# Shaping a minibinder for bacterial glutaredoxin

The target is a bacterial glutaredoxin: MQDEVRSRIDELIKNNRVMVFMKGNKVFPSCGFSAQVVQILKHHGAEFETFNVLSDPDVRAGIKEYSDWPTIPQVYVDGEFVGGCDIVTDMHNSGELQKVLVVES

The starting minibinder is: GNEKLFEFMSEEEFAAFMRSQFREAFSLAKAKGFTKKDFREEAFSRLDEALADAENPKDYPIELKAYPIMKRLVDEVIAEN

Here is the predicted structure of the unmutated complex.
């Protein structure tokens, strides 16, 4: 991965407490897996930002190397990779996702 | 992976969510002067692009399940008005 691409990914993750790399965007998630992640986060009332990896092939390839995770979507919270659709769904079902998303005052 | 589509929400709940999202998207498109035809072409192009980007063979059958649902919902949303 080129340093420029890594810096762009770092900035997106640093500047947005909850950051989602997905297919499509928040209003129009373009695949079912991305749509499910968006719905889960909305269900929790989370504020989050999205990046449509289909718009940038370098970021799409880079984000998989960045996380060492082979699929889209990918969720980052507080600078840390949380998981894709399966993990986020499991964490929602177990109650662990709520703990990760909670903002302490 | 991506094996857990429909484990968070039923197919009916997924459809309700996607319908709501497509209604919002259509409303935004109309505000920008898009016709029904323009919106449909753009929406289907985005859905086709996402399906063609399926990289994990294990995910493709699951994506094929959601894809026709989403295309049908786009048409239903357009027909509401």
């Amino acid at each position: 991965m080129q340093d420029e691409v890594r810096s762009r990914i770092d900035e997106l993750i640093k500047n947005n407490r909850v950051m989602v790399f997905m297919k499509g965007n928040k209003v129009f998630p373009s695949c079912g897996f991305s749509a499910q992640v968006v719905q889960i986060l909305k269900h929790h009332g989370a504020e989050f930002e999205t990046f449509n990896v289909l718009s940038d092939p370098d970021v799409r390839a880079g984000i998989k190397e960045y996380s060492d995770w082979p699929t889209i979507p990918q969720v980052y919270v507080d600078g840390e990779f949380v998981g894709g659709c399966d993990i986020v769904t499991d964490m929602h079902n177990s109650g662990e996702l709520q703990k990760v998303l909670v903002v302490e005052s | 992976g991506n094996e857990k589509l429909f484990e968070f929400m039923s197919e009916e709940e997924f459809a309700a969510f996607m319908r709501s999202q497509f209604r919002e998207a259509f409303s935004l498109a109309k505000a920008k002067g898009f016709t029904k035809k323009d919106f449909r072409e753009e929406a289907f192009s985005r859905l086709d692009e996402a399906l063609a980007d399926a990289e994990n063979p294990k995910d493709y059958p699951i994506e094929l399940k959601a894809y026709p649902i989403m295309k049908r919902l786009v048409d239903e949303v357009i027909a509401e008005n």

Every structure and binding change described here is a computed prediction, with nothing measured in the lab.

## The binder's N-terminal loop and helix 1

For F8L/E24F, the predicted binding verdict is unfavorable. In the parent (the best design so far), loop residue F8 lies against target Q36, Q39, I40, H43 and H92. Leucine touches only target T89, and binder F6 loses its backbone hydrogen bond to target Q36. On helix 1, position 24 stays against target V27. Losing the aromatic ring at position 8 may be the cost, though either substitution could be responsible.

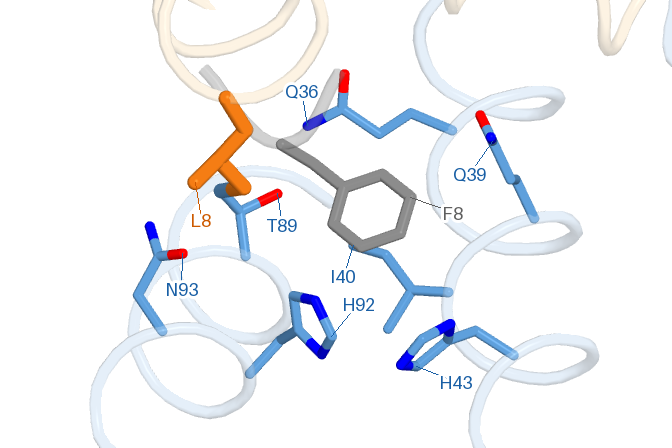
F8L, with the old side chain in gray, the new one in orange and target residues, including Q36, I40, T89 and H92, in blue. Here and below, any dashes link polar atoms that lie close in one sampled model; the text follows the consensus of the predictions, so the two can differ.

With F8S/A50M, the modelled complex appears far less stable than the parent's. The mutant has no reliable placement on the target, so its contacts cannot be read. Serine gives up the ring at position 8, while methionine may crowd the spot where A50, on helix 2, meets target K23 and S30.

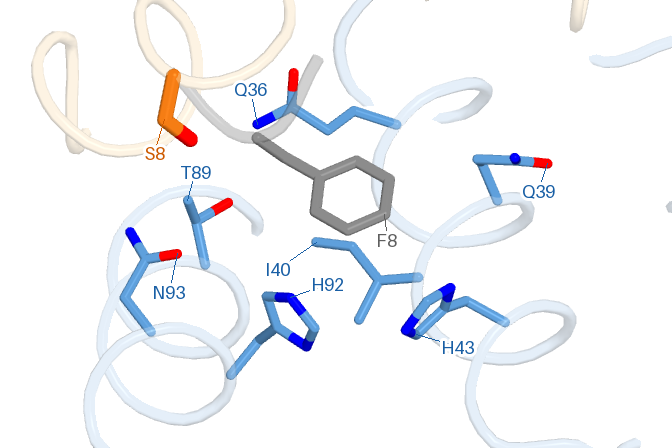
F8S laid onto the parent's pose, near target Q36, Q39, I40 and H92.

Carrying A25M, the design is predicted to bind more weakly than the parent. On helix 1, A25 only grazes target V27 and F28, whereas methionine rests against F28. The added contact does not explain the decline, but a larger side chain may be awkward to fit here.

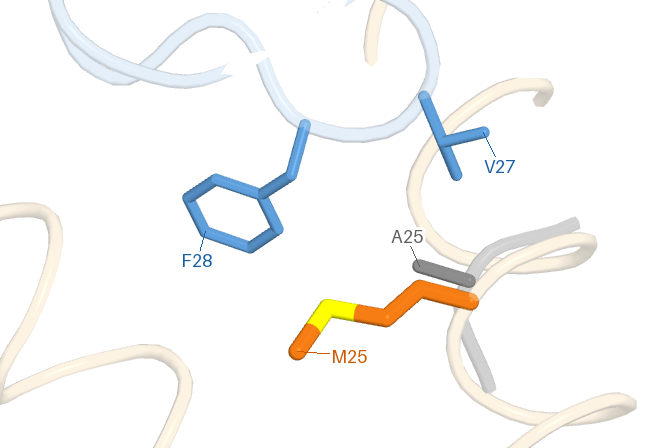
A25M beside target V27 and F28.

For F8Y, the computed verdict is favorable, and this mutant becomes the parent. The ring trades its contacts around target Q36 and H92 for T89, and binder F6 loses its backbone hydrogen bond to target Q36. Leucine produces the same shift, so these contacts do not explain the gain. A ring with a polar tip may suit this partly polar surface.

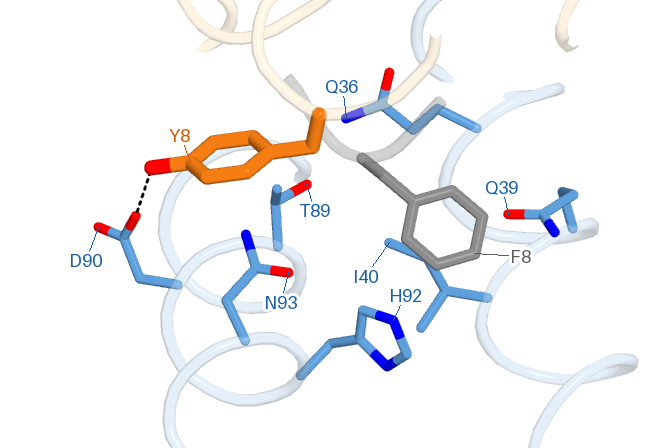
F8Y among target Q36, Q39, I40, T89 and H92.

## The patch around target K23 and R60

With D53I/D59V, the predicted complex looks much less stable than the parent's. On helix 2, D53 forms salt bridges with target K23 and R60. Isoleucine still touches target L54 and R60, and its backbone hydrogen-bonds to K23, but it cannot pair with their positive charges. On helix 3, V59 keeps the aspartate's contact with target F33. The lost salt bridges are the likeliest cause, although neither substitution is tested alone.

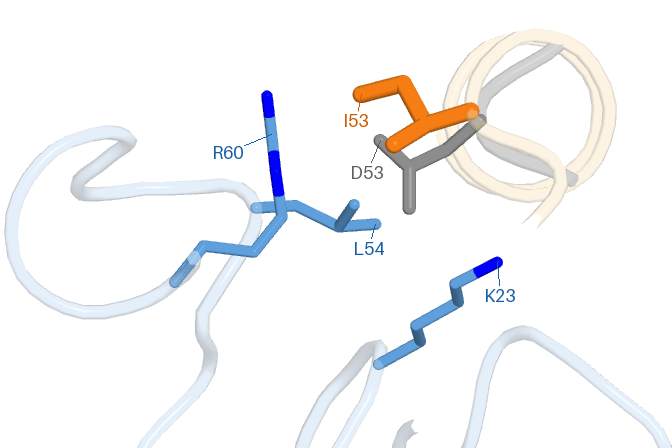
D53I beside target K23, L54 and R60.

Carrying N2F/D53A, the design is expected to be a far weaker binder than the parent. Alanine again removes the salt bridges, leaving only backbone hydrogen bonds to target K23 and R60. Binder N2 touches target F33 and hydrogen-bonds with I72 and D86, while phenylalanine finds no lasting contact. Its neighbors G1 and E3 also lose their hydrogen bonds to target D86, so both sites may contribute.

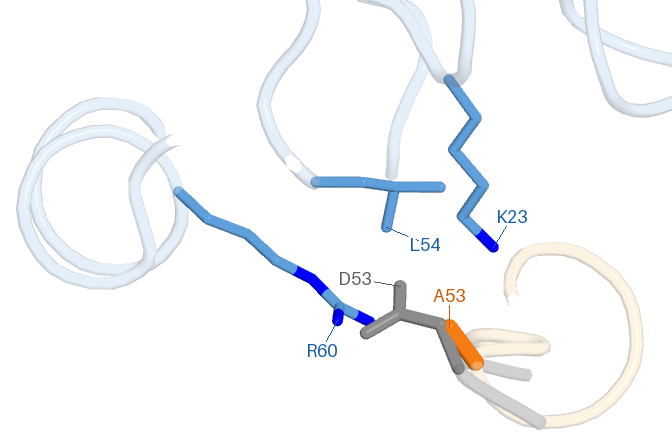
D53A with target K23, L54 and R60.

## Around target V27 and C31

The predicted verdict on L28I/P68K is favorable, and both substitutions join the parent. On helix 1, isoleucine sits against target V27 just as leucine does. Position 68, on helix 3, has no consistent target contact either way. Binder M18 and A50 lose touch with target A35 and K23, respectively, so the contacts offer no explanation. Replacing a proline may steady the helix, but that effect is not isolated.

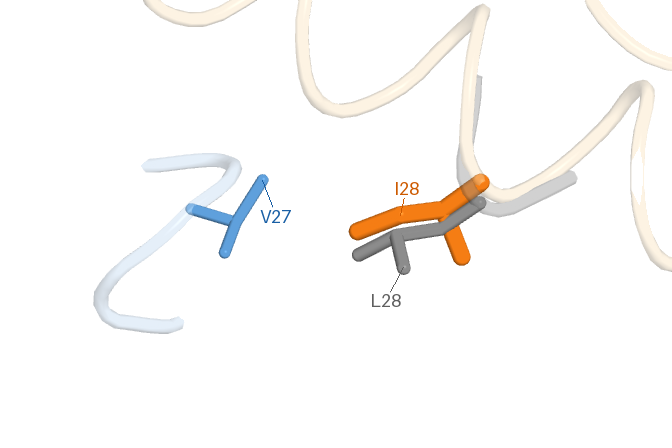
L28I next to target V27.

With N2S/M70Q, the modelled complex appears about as stable as the parent's, so the parent stays. Serine keeps the contact with target F33 but drops the hydrogen bonds to I72 and D86. On helix 3, glutamine exchanges methionine's packing against target C31 for a hydrogen bond to the backbone of target P29. These changes may be minor, or they may cancel.

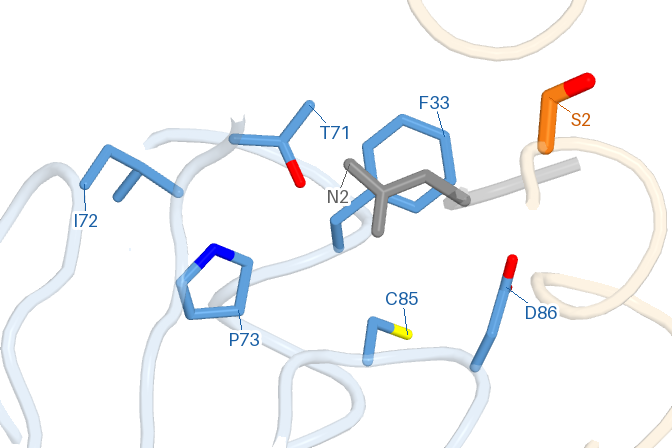
N2S near target F33, I72 and D86.

Carrying Y8F/E24K, the design is predicted to bind less well than the parent. In the current parent, Y8 lies against target Q36, I40, T89 and H92; phenylalanine leaves T89 and picks up Q39 and H43. Binder E24 touches target V27, whereas lysine loses that contact and brings a positive charge near target K42. Undoing the favorable tyrosine and adding repulsion plausibly both hurt.

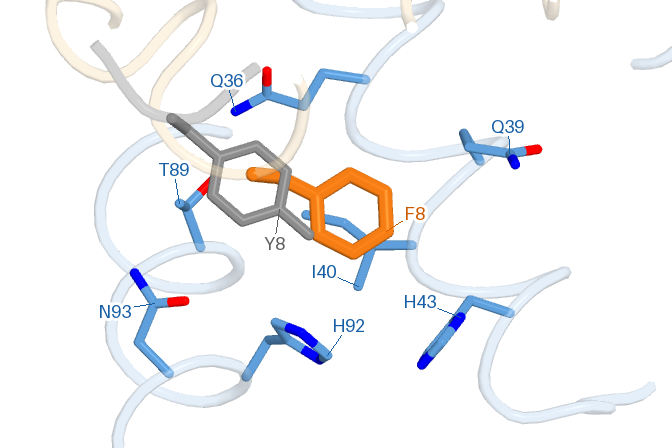
Y8F among target Q36, Q39, H43, T89 and H92.

For M70W, the computed binding verdict is unfavorable. Methionine touches only target C31, while tryptophan spreads across C31, G32 and A35. Nearby packing rearranges: binder M9 and F17 lose target Q36 and A35, respectively, and binder F14 gains both. The bulky ring may disturb neighbors that already fit well.

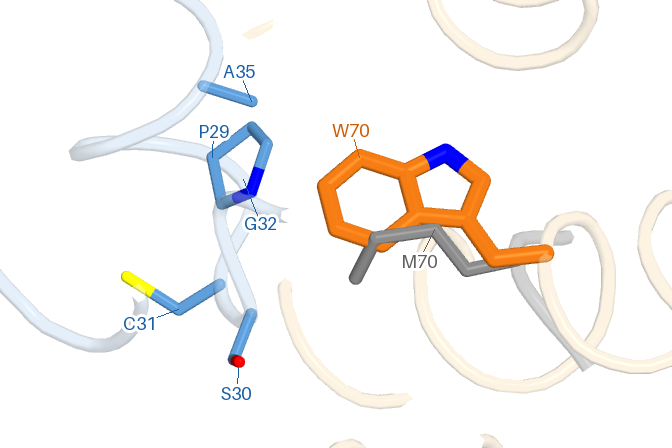
M70W against target C31, G32 and A35.

## Around target F28 and S30

With L47N/A50S, the predicted complex appears far less stable than the parent's. On helix 2, L47 covers target F28 and S30, but asparagine keeps only F28. Serine retains alanine's contact with target S30 and adds a hydrogen bond to its backbone. Polar groups must shed water to enter an interface, and the new bond probably cannot repay that cost and the lost hydrophobic packing.

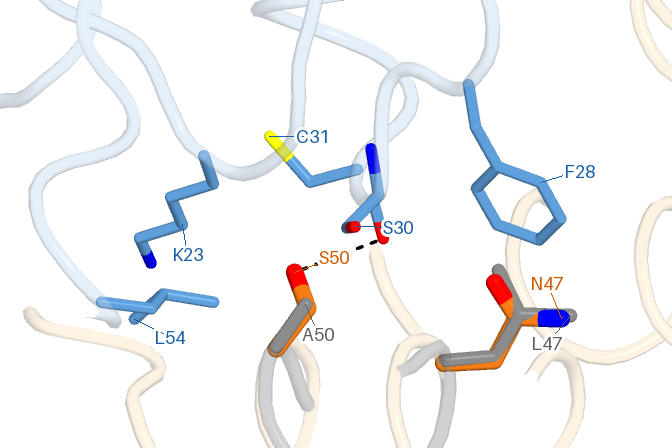
L47N/A50S beside target K23, F28 and S30.

Carrying A25V/M70W, the design is expected to bind much more weakly than the parent. Valine presses against target V27 and F28, which alanine only skims, and tryptophan extends beyond target C31 to P29, S30, G32 and A35. Meanwhile, binder Y8, F17 and I28 lose target T89, V38 and V27, respectively. The drop exceeds that of M70W alone, again suggesting that bulk at position 25 is unwelcome.

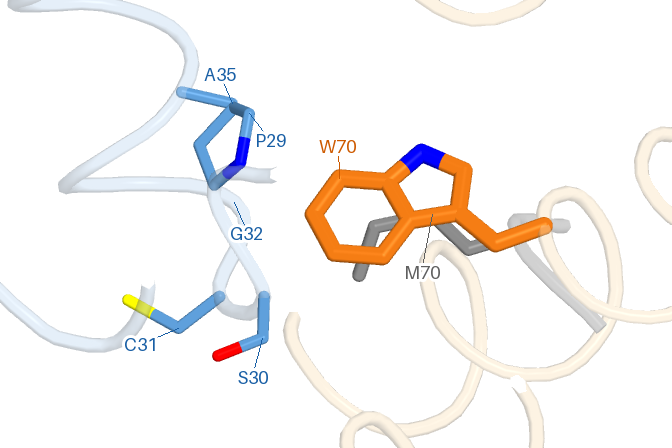
M70W alongside target P29, S30, C31, G32 and A35.

The predicted verdict on A43Y is unfavorable. Alanine and tyrosine both meet target F28 from helix 2, so the larger side chain finds no new partner. Elsewhere, some contacts are gained, but binder G1 and K4 lose theirs with target D86. Accommodating the ring may nudge the whole binder.

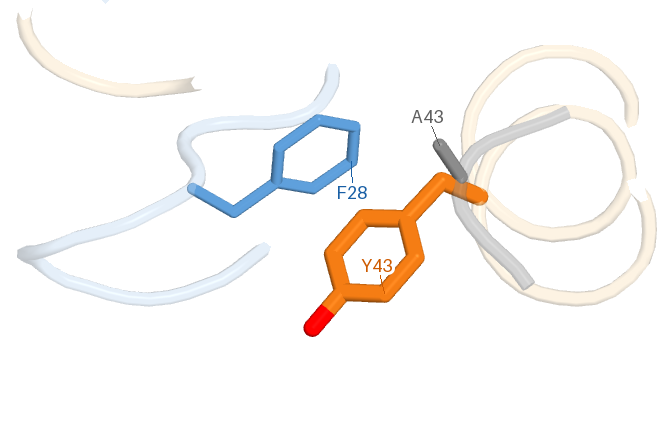
A43Y next to target F28.

## The binder's N-terminus and target D86

With E3Q/Y8H, the modelled complex looks about as stable as the parent's, and neither substitution is kept. Glutamine removes a negative charge near target D86 and hydrogen-bonds to it through the backbone. Histidine keeps tyrosine's contacts with target Q36, I40 and H92, loses T89 and hydrogen-bonds to Q39. This is consistent with a polar ring suiting position 8.

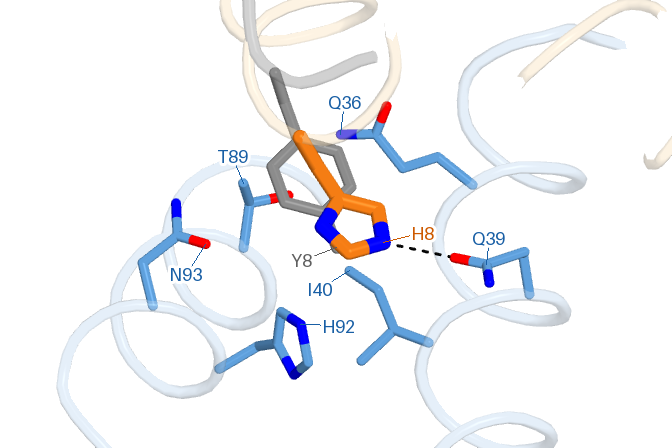
Y8H among target Q36, Q39, I40 and H92.

Carrying N2I, the design is predicted to bind about as well as the parent, which stays in place. Isoleucine gives up asparagine's contact with target F33 and its hydrogen bonds to I72 and D86, merely brushing the latter. Those interactions seem dispensable, which points toward D53A as the main problem in N2F/D53A.

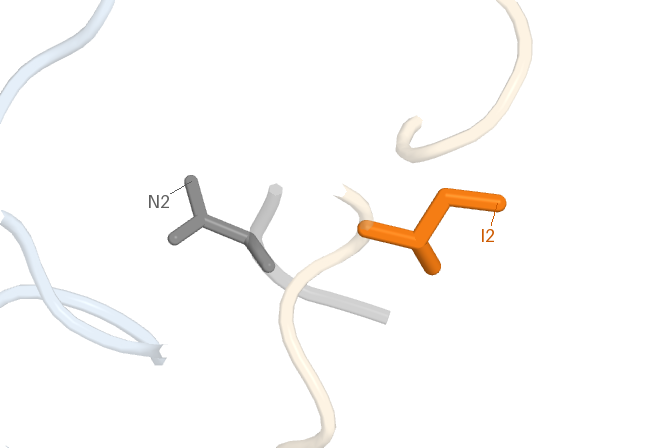
N2I, with the parent laid onto the mutant's pose and no target residue close enough to draw.

For G1N/A54V, the computed verdict is favorable, and both substitutions are kept. Asparagine loses glycine's backbone hydrogen bond to target D86, while binder loop position 54 only grazes target K23 before and after. Elsewhere, binder D53 gains a backbone hydrogen bond to target K23, and binder E63 now touches target C31 and hydrogen-bonds to the backbone of G32. The benefit may be indirect, and it cannot be assigned to either substitution.

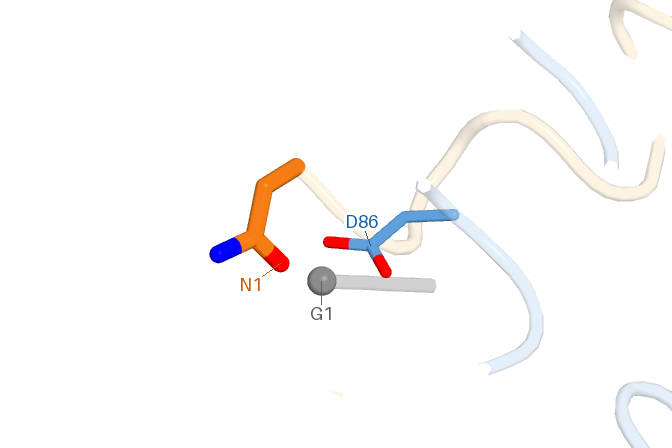
G1N near target D86, with the parent laid onto the mutant's pose.

## The whole interface

The best design carries G1N/F8Y/L28I/A54V/P68K and is predicted to bind far better than the start, through a confidently modelled interface: NNEKLFEYMSEEEFAAFMRSQFREAFSIAKAKGFTKKDFREEAFSRLDEALADVENPKDYPIELKAYKIMKRLVDEVIAEN

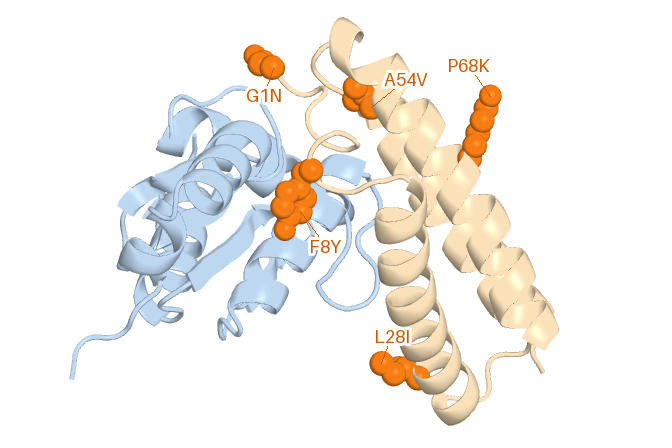
The final complex, with the target in pale blue, the binder in pale orange and side chains that differ from the start as orange spheres.

The predictions favor a snug, mostly hydrophobic center. Binder F22, A43 and L47 surround target F28, binder L5 and I62 meet target F33, and binder F17 covers target A35 and V38. Small alanines are favored at binder positions 25, 43 and 50, leucine at 47 and a slender side chain such as methionine at 70.

At the edges, they favor matched polarity. Binder position 8 suits a polar aromatic ring, with the final tyrosine hydrogen-bonding to target Q39 and H92. Acidic D53 and E55 on the binder pair with the target's basic patch of K23, R60 and K64, while binder position 2 is fairly tolerant.

The predictions argue against removing the binder's charge at 53 or its ring at 8, making 47 and 50 polar together, or placing lysine near target K42, though these lessons come from paired substitutions. Single substitutions warn against extra bulk at binder positions 25, 43 and 70, where even a side chain that touches more of the target can weaken predicted binding.